# Reading a nanobody interface with a Plasmodium RESA N-terminal domain protein

The starting design is a 121-residue nanobody set against a largely helical, acidic face of a Plasmodium RESA N-terminal domain-containing protein. All structures and effects described here come from computation, not from experiment.

Target sequence: MVNFREVNDDDILKDWLMFREDTLLCQLSDEDYKHGLNFDKFCERILRNVSKDNMQFVQSQFDKLYDDFMRYLDYWNEKYYRNGFVDWVQLISRNLNN

Starting nanobody: QVQLQESGGGLVQAGGSLRLSCAASGRLSRYNIAGWYRQAPGKERELVATITIFRTTNYADSVRGRFTIARDNAKNTVYLQMNSLNPEDTAVYYCNAAKTYGSSRRTPSYWGQGTQVTVSS

Computed backbone of the complex, before any changes:
């Protein structure tokens, strides 16, 4: 039995999510532009005050932090999307079947 | 529409230099220009160089020491300086944008249209 609520690498809902994510990148609203990630700007401020001897180490740590955050965000974005999708399908199905 | 635009390709003699540029024509949400790939006729697309937003670089062995990747975050532009070119560098060069550094699994990426680099002997 397929559980569309759980993150899954190889189901049809994953294929749909990947398609939708592509189209969302092409159609950002004016409001969406106000909600950019500022993580990189804060990291750049820190880097301007890092000695040359420590620069590569701190850059590597920021790469790891950024990667960890983005992986966390991707997992939970998919989880919320899937549950919202299933919730609405179930809500509509109940209203049609009275 | 958001598109990646490569520029700077062309015809050059062996031993010469070219500088490629890649920029987005609009804003990228959660994506960053990450590097360069190339594809010669009849071959698979191969990695040339990558750079993170914090400027950590990685190079294919075949170009290490000859090519330099750089990034200007204020312009959101990534450059590939290609020196000591040889005929084996002849290919279409593509830039890409990806969501996370080094990630290719289950994460879509954007590709440019490519720019032709031809190195004559």
């Amino acid at each position: 039995m397929v559980n569309f609520r759980e993150v899954n690498d190889d189901d049809i809902l994953k294929d749909w999510l990947m398609f939708r994510e592509d189209t969302l990148l092409c159609q950002l609203s004016d409001e969406d532009y106000k909600h950019g990630l500022n993580f990189d700007k804060f990291c750049e401020r820190i880097l301007r005050n890092v000695s040359k001897d420590n620069m590569q180490f701190v850059q590597s740590q920021f790469d790891k932090l950024y990667d960890d955050f983005m992986r966390y965000l991707d997992y939970w974005n998919e989880k919320y999307y899937r549950n919202g999708f299933v919730d609405w399908v179930q809500l509509i199905s109940r209203n049609l079947n009275n | 529409q958001v598109q990646l635009q490569e520029s700077g390709g062309g015809l050059v003699q062996a031993g010469g230099s070219l500088r490629l540029s890649c920029a987005a024509s609009g804003r990228l949400s959660r994506y960053n220009i990450a590097g360069w790939y190339r594809q010669a006729p009849g071959k698979e697309r191969e990695l040339v160089a990558t750079i993170t937003i914090f400027r950590t670089t990685n190079y294919a062995d075949s170009v290490r020491g000859r090519f330099t990747i750089a990034r200007d975050n204020a312009k959101n532009t990534v450059y590939l300086q290609m020196n000591s070119l040889n005929p084996e560098d002849t290919a279409v060069y593509y830039c890409n944008a990806a969501k996370t550094y080094g990630s290719s699994r289950r994460t879509p990426s954007y590709w440019g249209q490519g720019t032709q680099v031809t190195v004559s002997s």

Numbering is sequential along each chain, with no antibody scheme applied. The binder's CDR2 loop lies across the target helices bearing Asp40 and Asp63. Its Phe54 nestles between them, while its Arg55 forms a salt bridge with target Glu44. From CDR1, Arg27 touches target Tyr33 and Arg30 pairs with target Glu21 and Asp74. From CDR3, Lys99 also pairs with target Asp74, and Arg106 reaches the target loop at Asp9.

Each design makes replacements in the reference, initially the starting nanobody. Replacements carry forward only when a design becomes the new reference.

## 1. What do T56Y, T100I and P108E do together?

Binder Thr56 hydrogen-bonds to target Asp63. Binder Thr100 and Pro108 only graze target Asp67 and Met18, respectively.

Result: The design ranks far lower, and no reliable pose emerges. Crowding at position 56 or an added negative charge near an acidic surface could be responsible, but the effects cannot be separated.

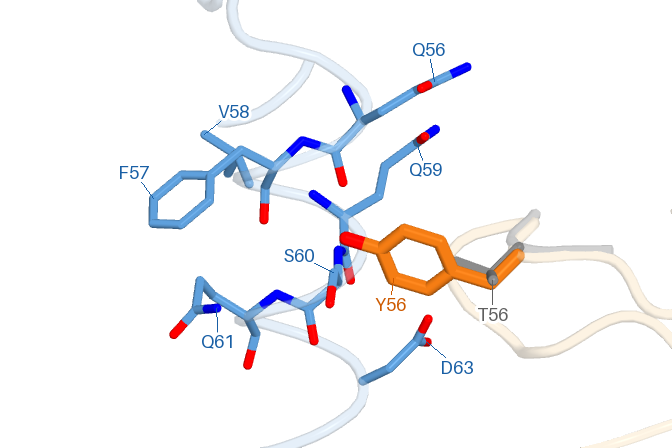
T56Y laid onto the reference pose near target Gln59, Ser60 and Asp63, with the old side chain gray, the new one orange and target residues blue. These views use one predicted model apiece and draw its polar contacts as dashes; some don't hold up in repeat predictions, and the text doesn't count them.

## 2. How does R106S fare?

Binder Arg106, in CDR3, hydrogen-bonds to the backbone of target Asp9 and rests against Asp9 and Met18.

Result: The replacement is predicted to weaken binding, and the binder's placement becomes uncertain. Serine is probably too short to reach the target loop.

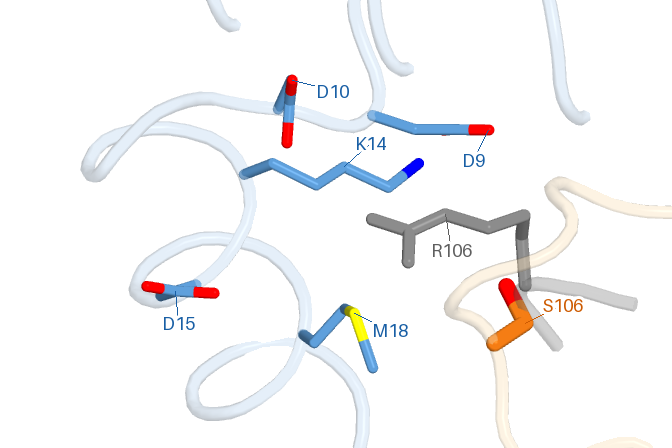
R106S near target Asp9, Asp15 and Met18.

## 3. What follows from Y31A, F54N and R106N?

Binder Tyr31 has no steady contact, and Arg106 holds target Asp9. Binder Phe54 sits among target Phe39, Asp40, Cys43, Phe62, Asp63 and Tyr66.

Result: This combination comes out far behind in the prediction, without a dependable pose. Small, polar asparagine seems a poor match for that partly hydrophobic pocket, though the other replacements may contribute.

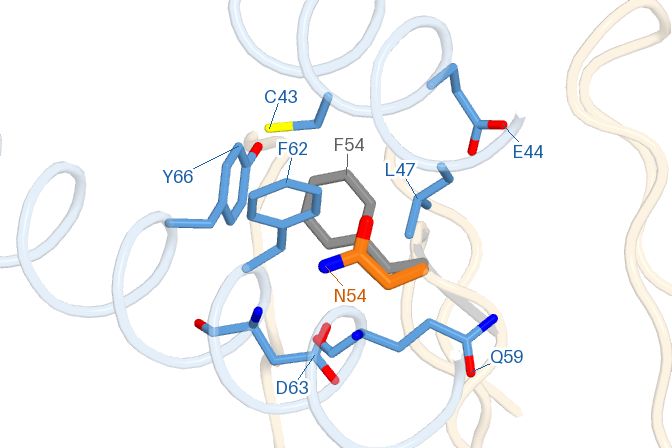
F54N laid onto the reference pose near target Cys43, Phe62 and Tyr66.

## 4. What does R106N do alone?

Here only the binder arginine touching target Asp9 and Met18 changes.

Result: The design is expected to be a much weaker binder and has no settled pose. Like serine, asparagine probably lacks reach. This replacement alone could account for the outcome of design 3.

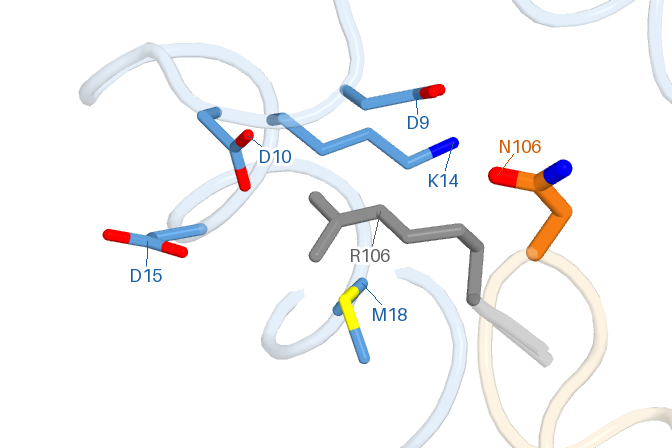
R106N laid onto the reference pose near target Asp9 and Met18.

## 5. How does R106Y compare?

The same binder arginine, beside target Asp9 and Met18, gives way to an aromatic ring.

Result: The ranking is essentially unchanged. Tyr106 lies against target Asp9 without the hydrogen bond, while binder Arg27 gains a hydrogen bond to target Tyr33 and binder Thr100 meets target Tyr66. Size may therefore matter more than charge at position 106.

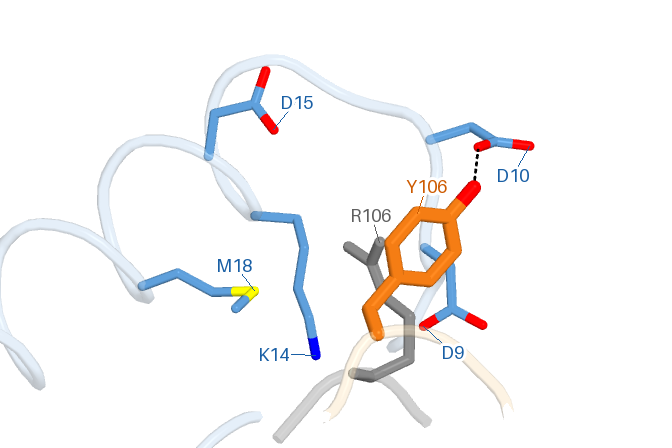
R106Y near target Asp9, Lys14 and Met18.

## 6. What is the effect of P108Y?

Binder Pro108, in CDR3, makes only glancing contact with target Met18.

Result: The replacement is computed to be unfavorable. Yet binder Tyr108 and Tyr101 both now lean on target Met18, and binder Asn32 hydrogen-bonds to target Asp67. These contacts do not explain the decline; proline may help shape the loop.

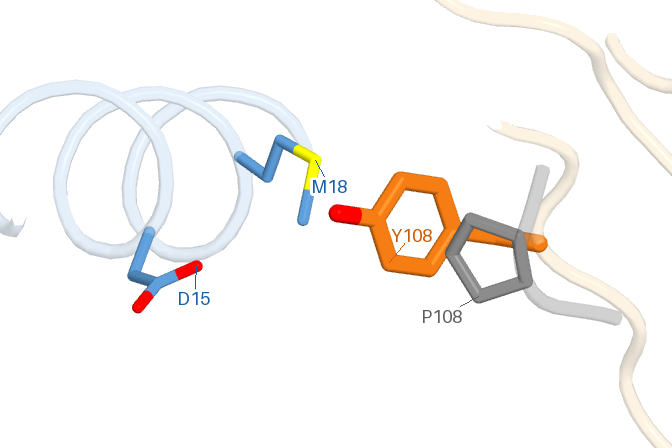
P108Y near target Asp15 and Met18, with the old binder laid onto the new pose.

## 7. What happens with N32D?

Binder Asn32, in CDR1, brushes target Tyr66.

Result: The design ranks much lower and cannot be placed with confidence. Aspartate is about the same size as asparagine, so its charge is the likely cause, perhaps through repulsion from nearby target Asp67.

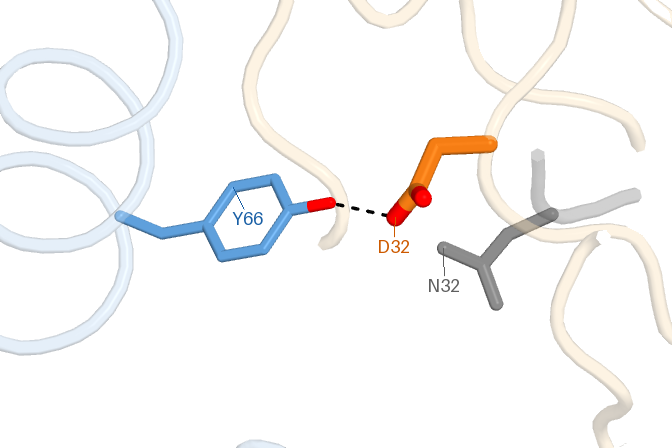
N32D near target Tyr66.

## 8. How do R30L, Y31W and F54I fare?

Binder Arg30 pairs with target Glu21 and Asp74, Tyr31 makes no lasting contact, and Phe54 occupies the pocket by target Phe39 and Phe62.

Result: The design comes out level in the prediction, in a shifted pose. Leu30 and Trp31 skim target Tyr66, while Ile54 keeps much of the pocket and binder Asn73 hydrogen-bonds to target Asp40. The rearrangement may offset the lost salt bridges.

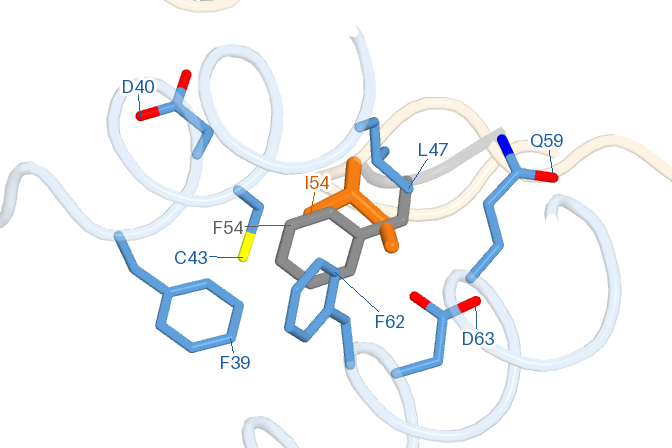
F54I near target Phe39, Cys43 and Phe62.

## 9. What does S29K do?

Binder Ser29, in CDR1, lightly touches target Leu25.

Result: Predicted binding stays about the same. Lys29 forms a salt bridge with target Asp40, and hydrogen bonds appear from binder Asn32 to target Asp67 and from binder Arg105's backbone to target Asp9. An exposed charge pair may gain little over contact with water.

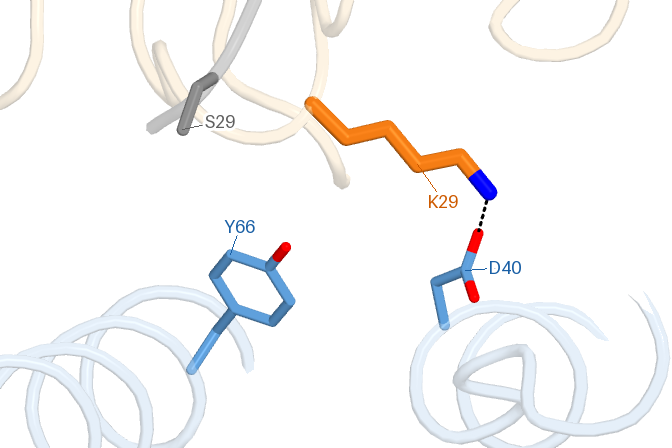
S29K near target Asp40 and Tyr66, with the old binder laid onto the new pose.

## 10. What does I53R do?

Binder Ile53, in CDR2, rests against target Tyr66.

Result: The replacement is predicted to strengthen binding, and this design becomes the reference. Arg53 keeps the Tyr66 contact and adds a salt bridge to target Asp40. The backbones of binder residues 53 and 54 now hydrogen-bond to target Asp63, although Thr56 loses its own bond there. Arginine probably suits the site because its long stem can cover the ring while its charged tip reaches the acid.

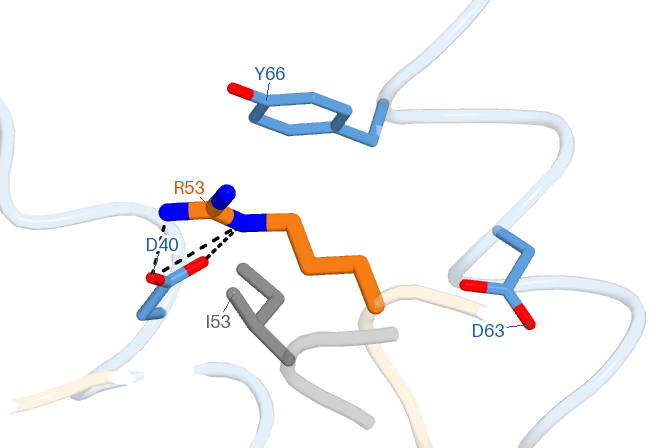
I53R near target Asp40, Asp63 and Tyr66.

## 11. What follows from R30M, R53N and R106Y?

In this reference, binder Arg30 has no steady partner, Arg53 pairs with target Asp40, and Arg106 holds target Asp9 and forms a salt bridge with Asp15.

Result: The design ranks lower. Met30 meets target Met70, and Tyr106 touches target Lys14 and Met18 and hydrogen-bonds to Asp15. Asn53 keeps target Asp63 and Tyr66 but loses Asp40. The missing salt bridges are a plausible cost.

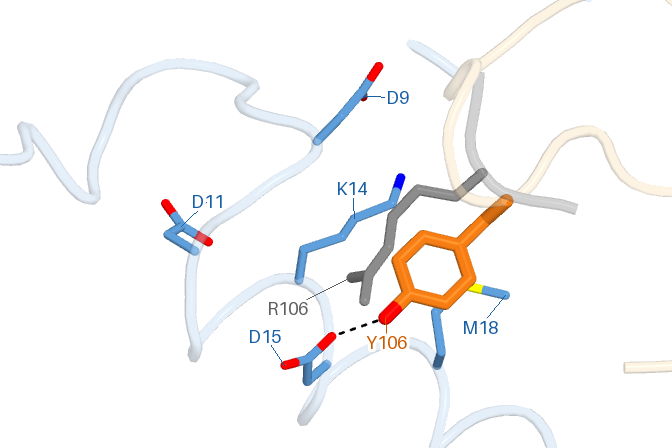
R106Y near target Lys14, Asp15 and Met18.

## 12. How do F54Y, T56I and Y101H compare?

Binder Phe54 fills its pocket, and Thr56 skims target Gln59, Ser60 and Asp63. Binder Tyr101 lies along target Asp67, Met70, Arg71 and Asp74.

Result: The set is computed to be strongly unfavorable and yields no trustworthy pose. The pocket may have no room for a hydroxyl, but either of the other replacements could also be responsible.

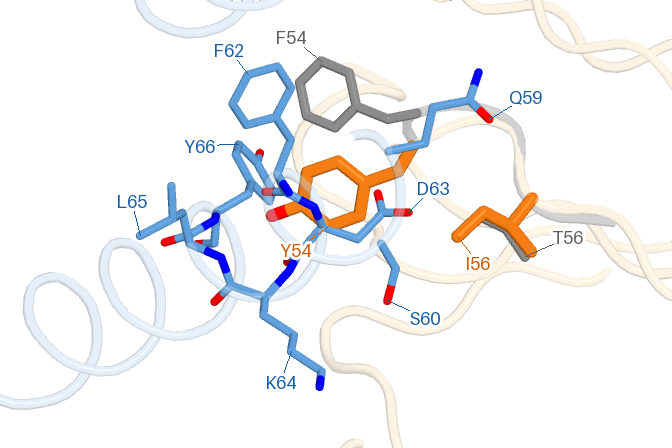
F54Y and T56I laid onto the earlier pose near target Gln59, Phe62 and Asp63.

## 13. What happens with T52K, G102A and Y110R?

Binder Thr52 hydrogen-bonds to target Asp63. Binder Gly102 and Tyr110 graze target Arg71 and Asp22, respectively.

Result: The design comes out ahead in the prediction and becomes the reference, retaining Arg53. Lys52 stays against target Asp63 and forms a salt bridge with Asp67, Arg110 pairs with target Asp22, and Ala102 has no steady contact. Binder Thr56 also bonds to target Asp63 again. The added charge pairs probably help, though no single replacement can be credited.

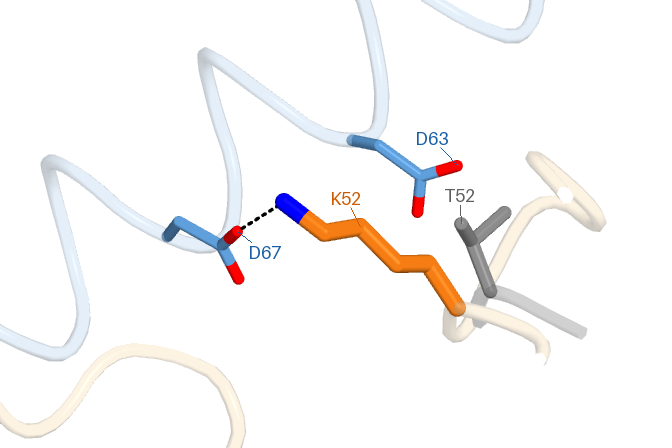
T52K near target Asp63 and Asp67.

## 14. How do R30M, K52T and R106Y fare?

Binder Arg30 now pairs with target Glu21 and touches Met70. Binder Lys52 pairs with target Asp67, and Arg106 with target Asp15.

Result: A weaker binder is expected. Met30 touches target Leu25, Thr52 regains its hydrogen bond to target Asp63, and Tyr106 contacts target Asn8, Asp9 and Lys14. These neutral contacts apparently do not make up for the lost salt bridges.

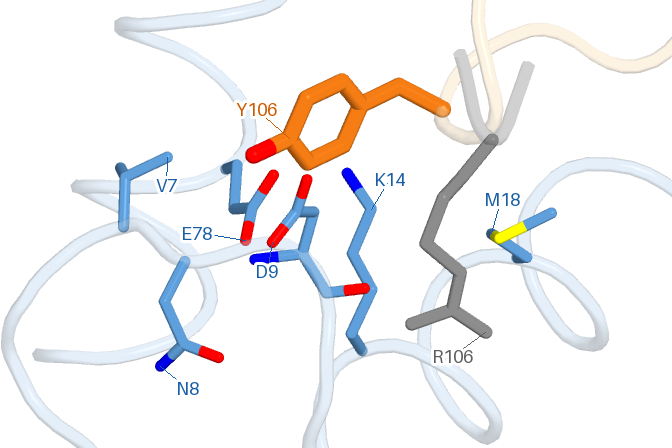
R106Y near target Asn8, Asp9 and Lys14, with the old binder laid onto the new pose.

## 15. What is the effect of R30T, F54L and R110L?

Binder Arg30 and Arg110 pair with target Glu21 and Asp22, respectively, and binder Phe54 sits in the pocket.

Result: The design ranks far lower. Thr30 and Leu110 make little or no contact, and Leu54 no longer reaches target Phe39 or Tyr66. Binder Lys52 also loses its salt bridge, and the CDR2 backbone releases target Asp63. Poorer pocket filling and lost charge may both contribute.

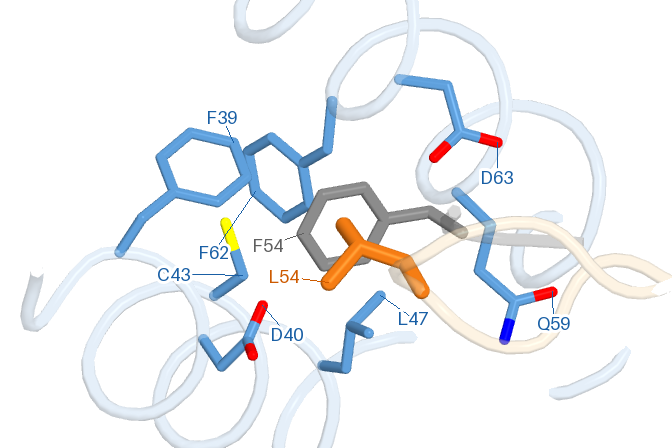
F54L near target Phe39, Cys43 and Phe62.

## 16. What do R30W, N32L and T107V do together?

Binder Arg30 contacts target Glu21 and Met70, Asn32 brushes target Tyr66, and Thr107 has no lasting partner.

Result: These replacements are predicted to weaken binding. Trp30 lies against target Leu25 and Leu28, Leu32 meets target Tyr66, and Val107 stays free. The added hydrophobic contact may not repay the lost Glu21 salt bridge and binder Tyr101's lost contact with target Asp67.

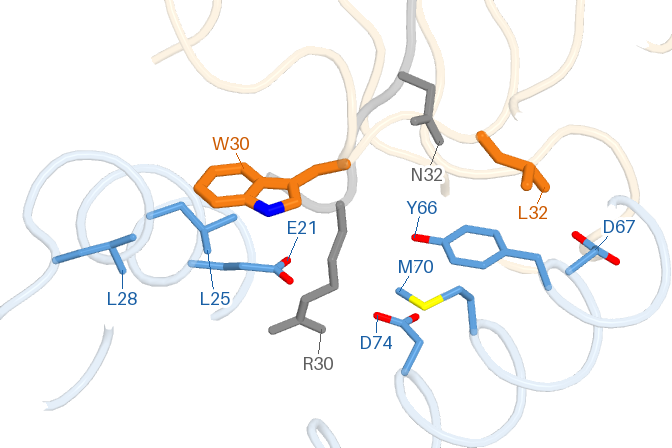
R30W and N32L near target Glu21, Leu25, Leu28 and Tyr66.

## 17. How does S29G compare?

Binder Ser29 still makes only faint contact with target Leu25.

Result: The computed effect is neutral. Gly29's backbone hydrogen-bonds to target Tyr66 and binder Asn32 bonds to target Asp67, but binder Lys99 loses its salt bridge to target Asp74. With lysine also tolerated, the side chain at position 29 seems to matter little.

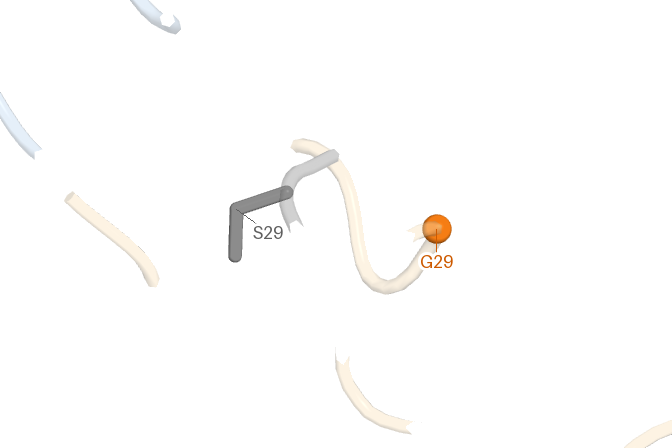
S29G, with the old binder laid onto the new pose and no target residue close enough to draw.

## 18. What does T56K do?

Binder Thr56 hydrogen-bonds to target Asp63 through both its backbone and its side chain.

Result: The design falls far behind in the prediction. Lys56 only grazes target Ser60 and Asp63, and binder Tyr101 loses contact with target Asp67. Threonine's short hydroxyl side chain probably fits here in a way that a long, flexible one cannot, even with a complementary charge.

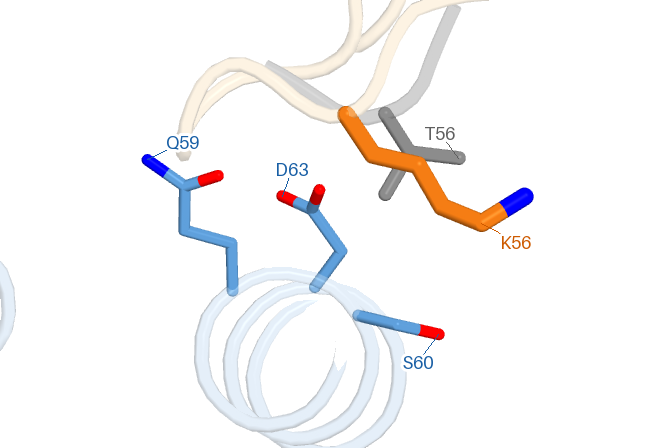
T56K near target Gln59, Ser60 and Asp63.

## 19. What follows from R55G, T56R and K99R?

Binder Arg55 pairs with target Glu44, Thr56 bonds to target Asp63, and Lys99 pairs with target Glu21 and Asp74.

Result: The combination is computed to be unfavorable. Arg99 keeps both partners and Arg56 forms a salt bridge with target Asp63, but Gly55 gives up Glu44. Binder Lys52's salt bridge and the CDR2 backbone bonds to target Asp63 also disappear, suggesting that the loop is unseated.

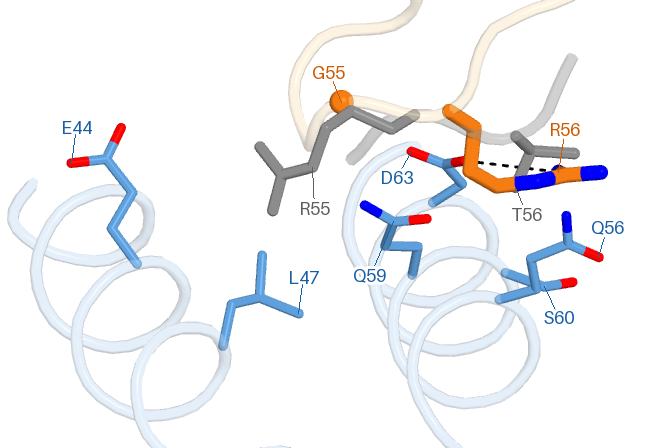
T56R and R55G near target Glu44, Gln59 and Asp63.

## What this target wants from a binder

The best design is design 13, which carries T52K, I53R, G102A and Y110R. It ranks far higher than the start, and its predicted interface is moderately confident.

Final nanobody: QVQLQESGGGLVQAGGSLRLSCAASGRLSRYNIAGWYRQAPGKERELVATIKRFRTTNYADSVRGRFTIARDNAKNTVYLQMNSLNPEDTAVYYCNAAKTYASSRRTPSRWGQGTQVTVSS

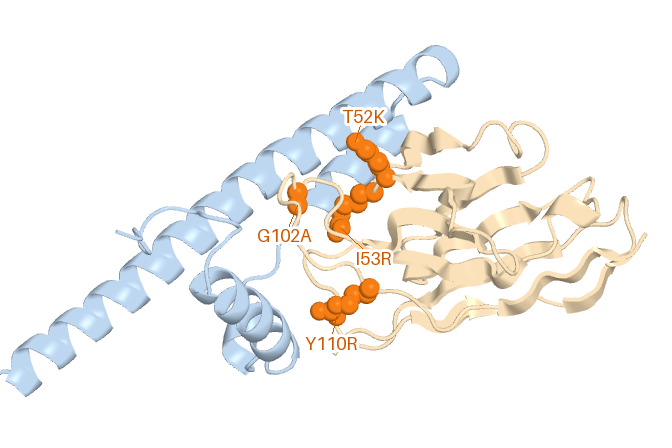
The final complex, with the target pale blue, the binder pale orange and the side chains that differ from the start as orange spheres.

The predictions favor a hydrophobic anchor surrounded by well-placed positive charges. In CDR2, binder Phe54 fills the pocket by target Phe39, Cys43, Phe62 and Tyr66, while Thr56 and the loop's backbone hydrogen-bond to target Asp63. Binder Lys52, Arg53 and Arg55 pair with target Asp67, Asp40 and Glu44, respectively; only Arg53's benefit is shown in isolation.

Elsewhere, binder Arg30, Lys99 and Arg110 meet target Glu21, Asp74 and Asp22, and binder Tyr101 covers target Met70. Position 106 appears to need a large side chain that reaches target Asp9, with arginine also pairing with Asp15.

The predictions argue against aspartate at binder position 32, short polar residues at 106, tyrosine at 108 and lysine at 56. Positive charge seems most useful where it reaches a target acid while keeping the neighboring packing and the hydrogen bonding to Asp63.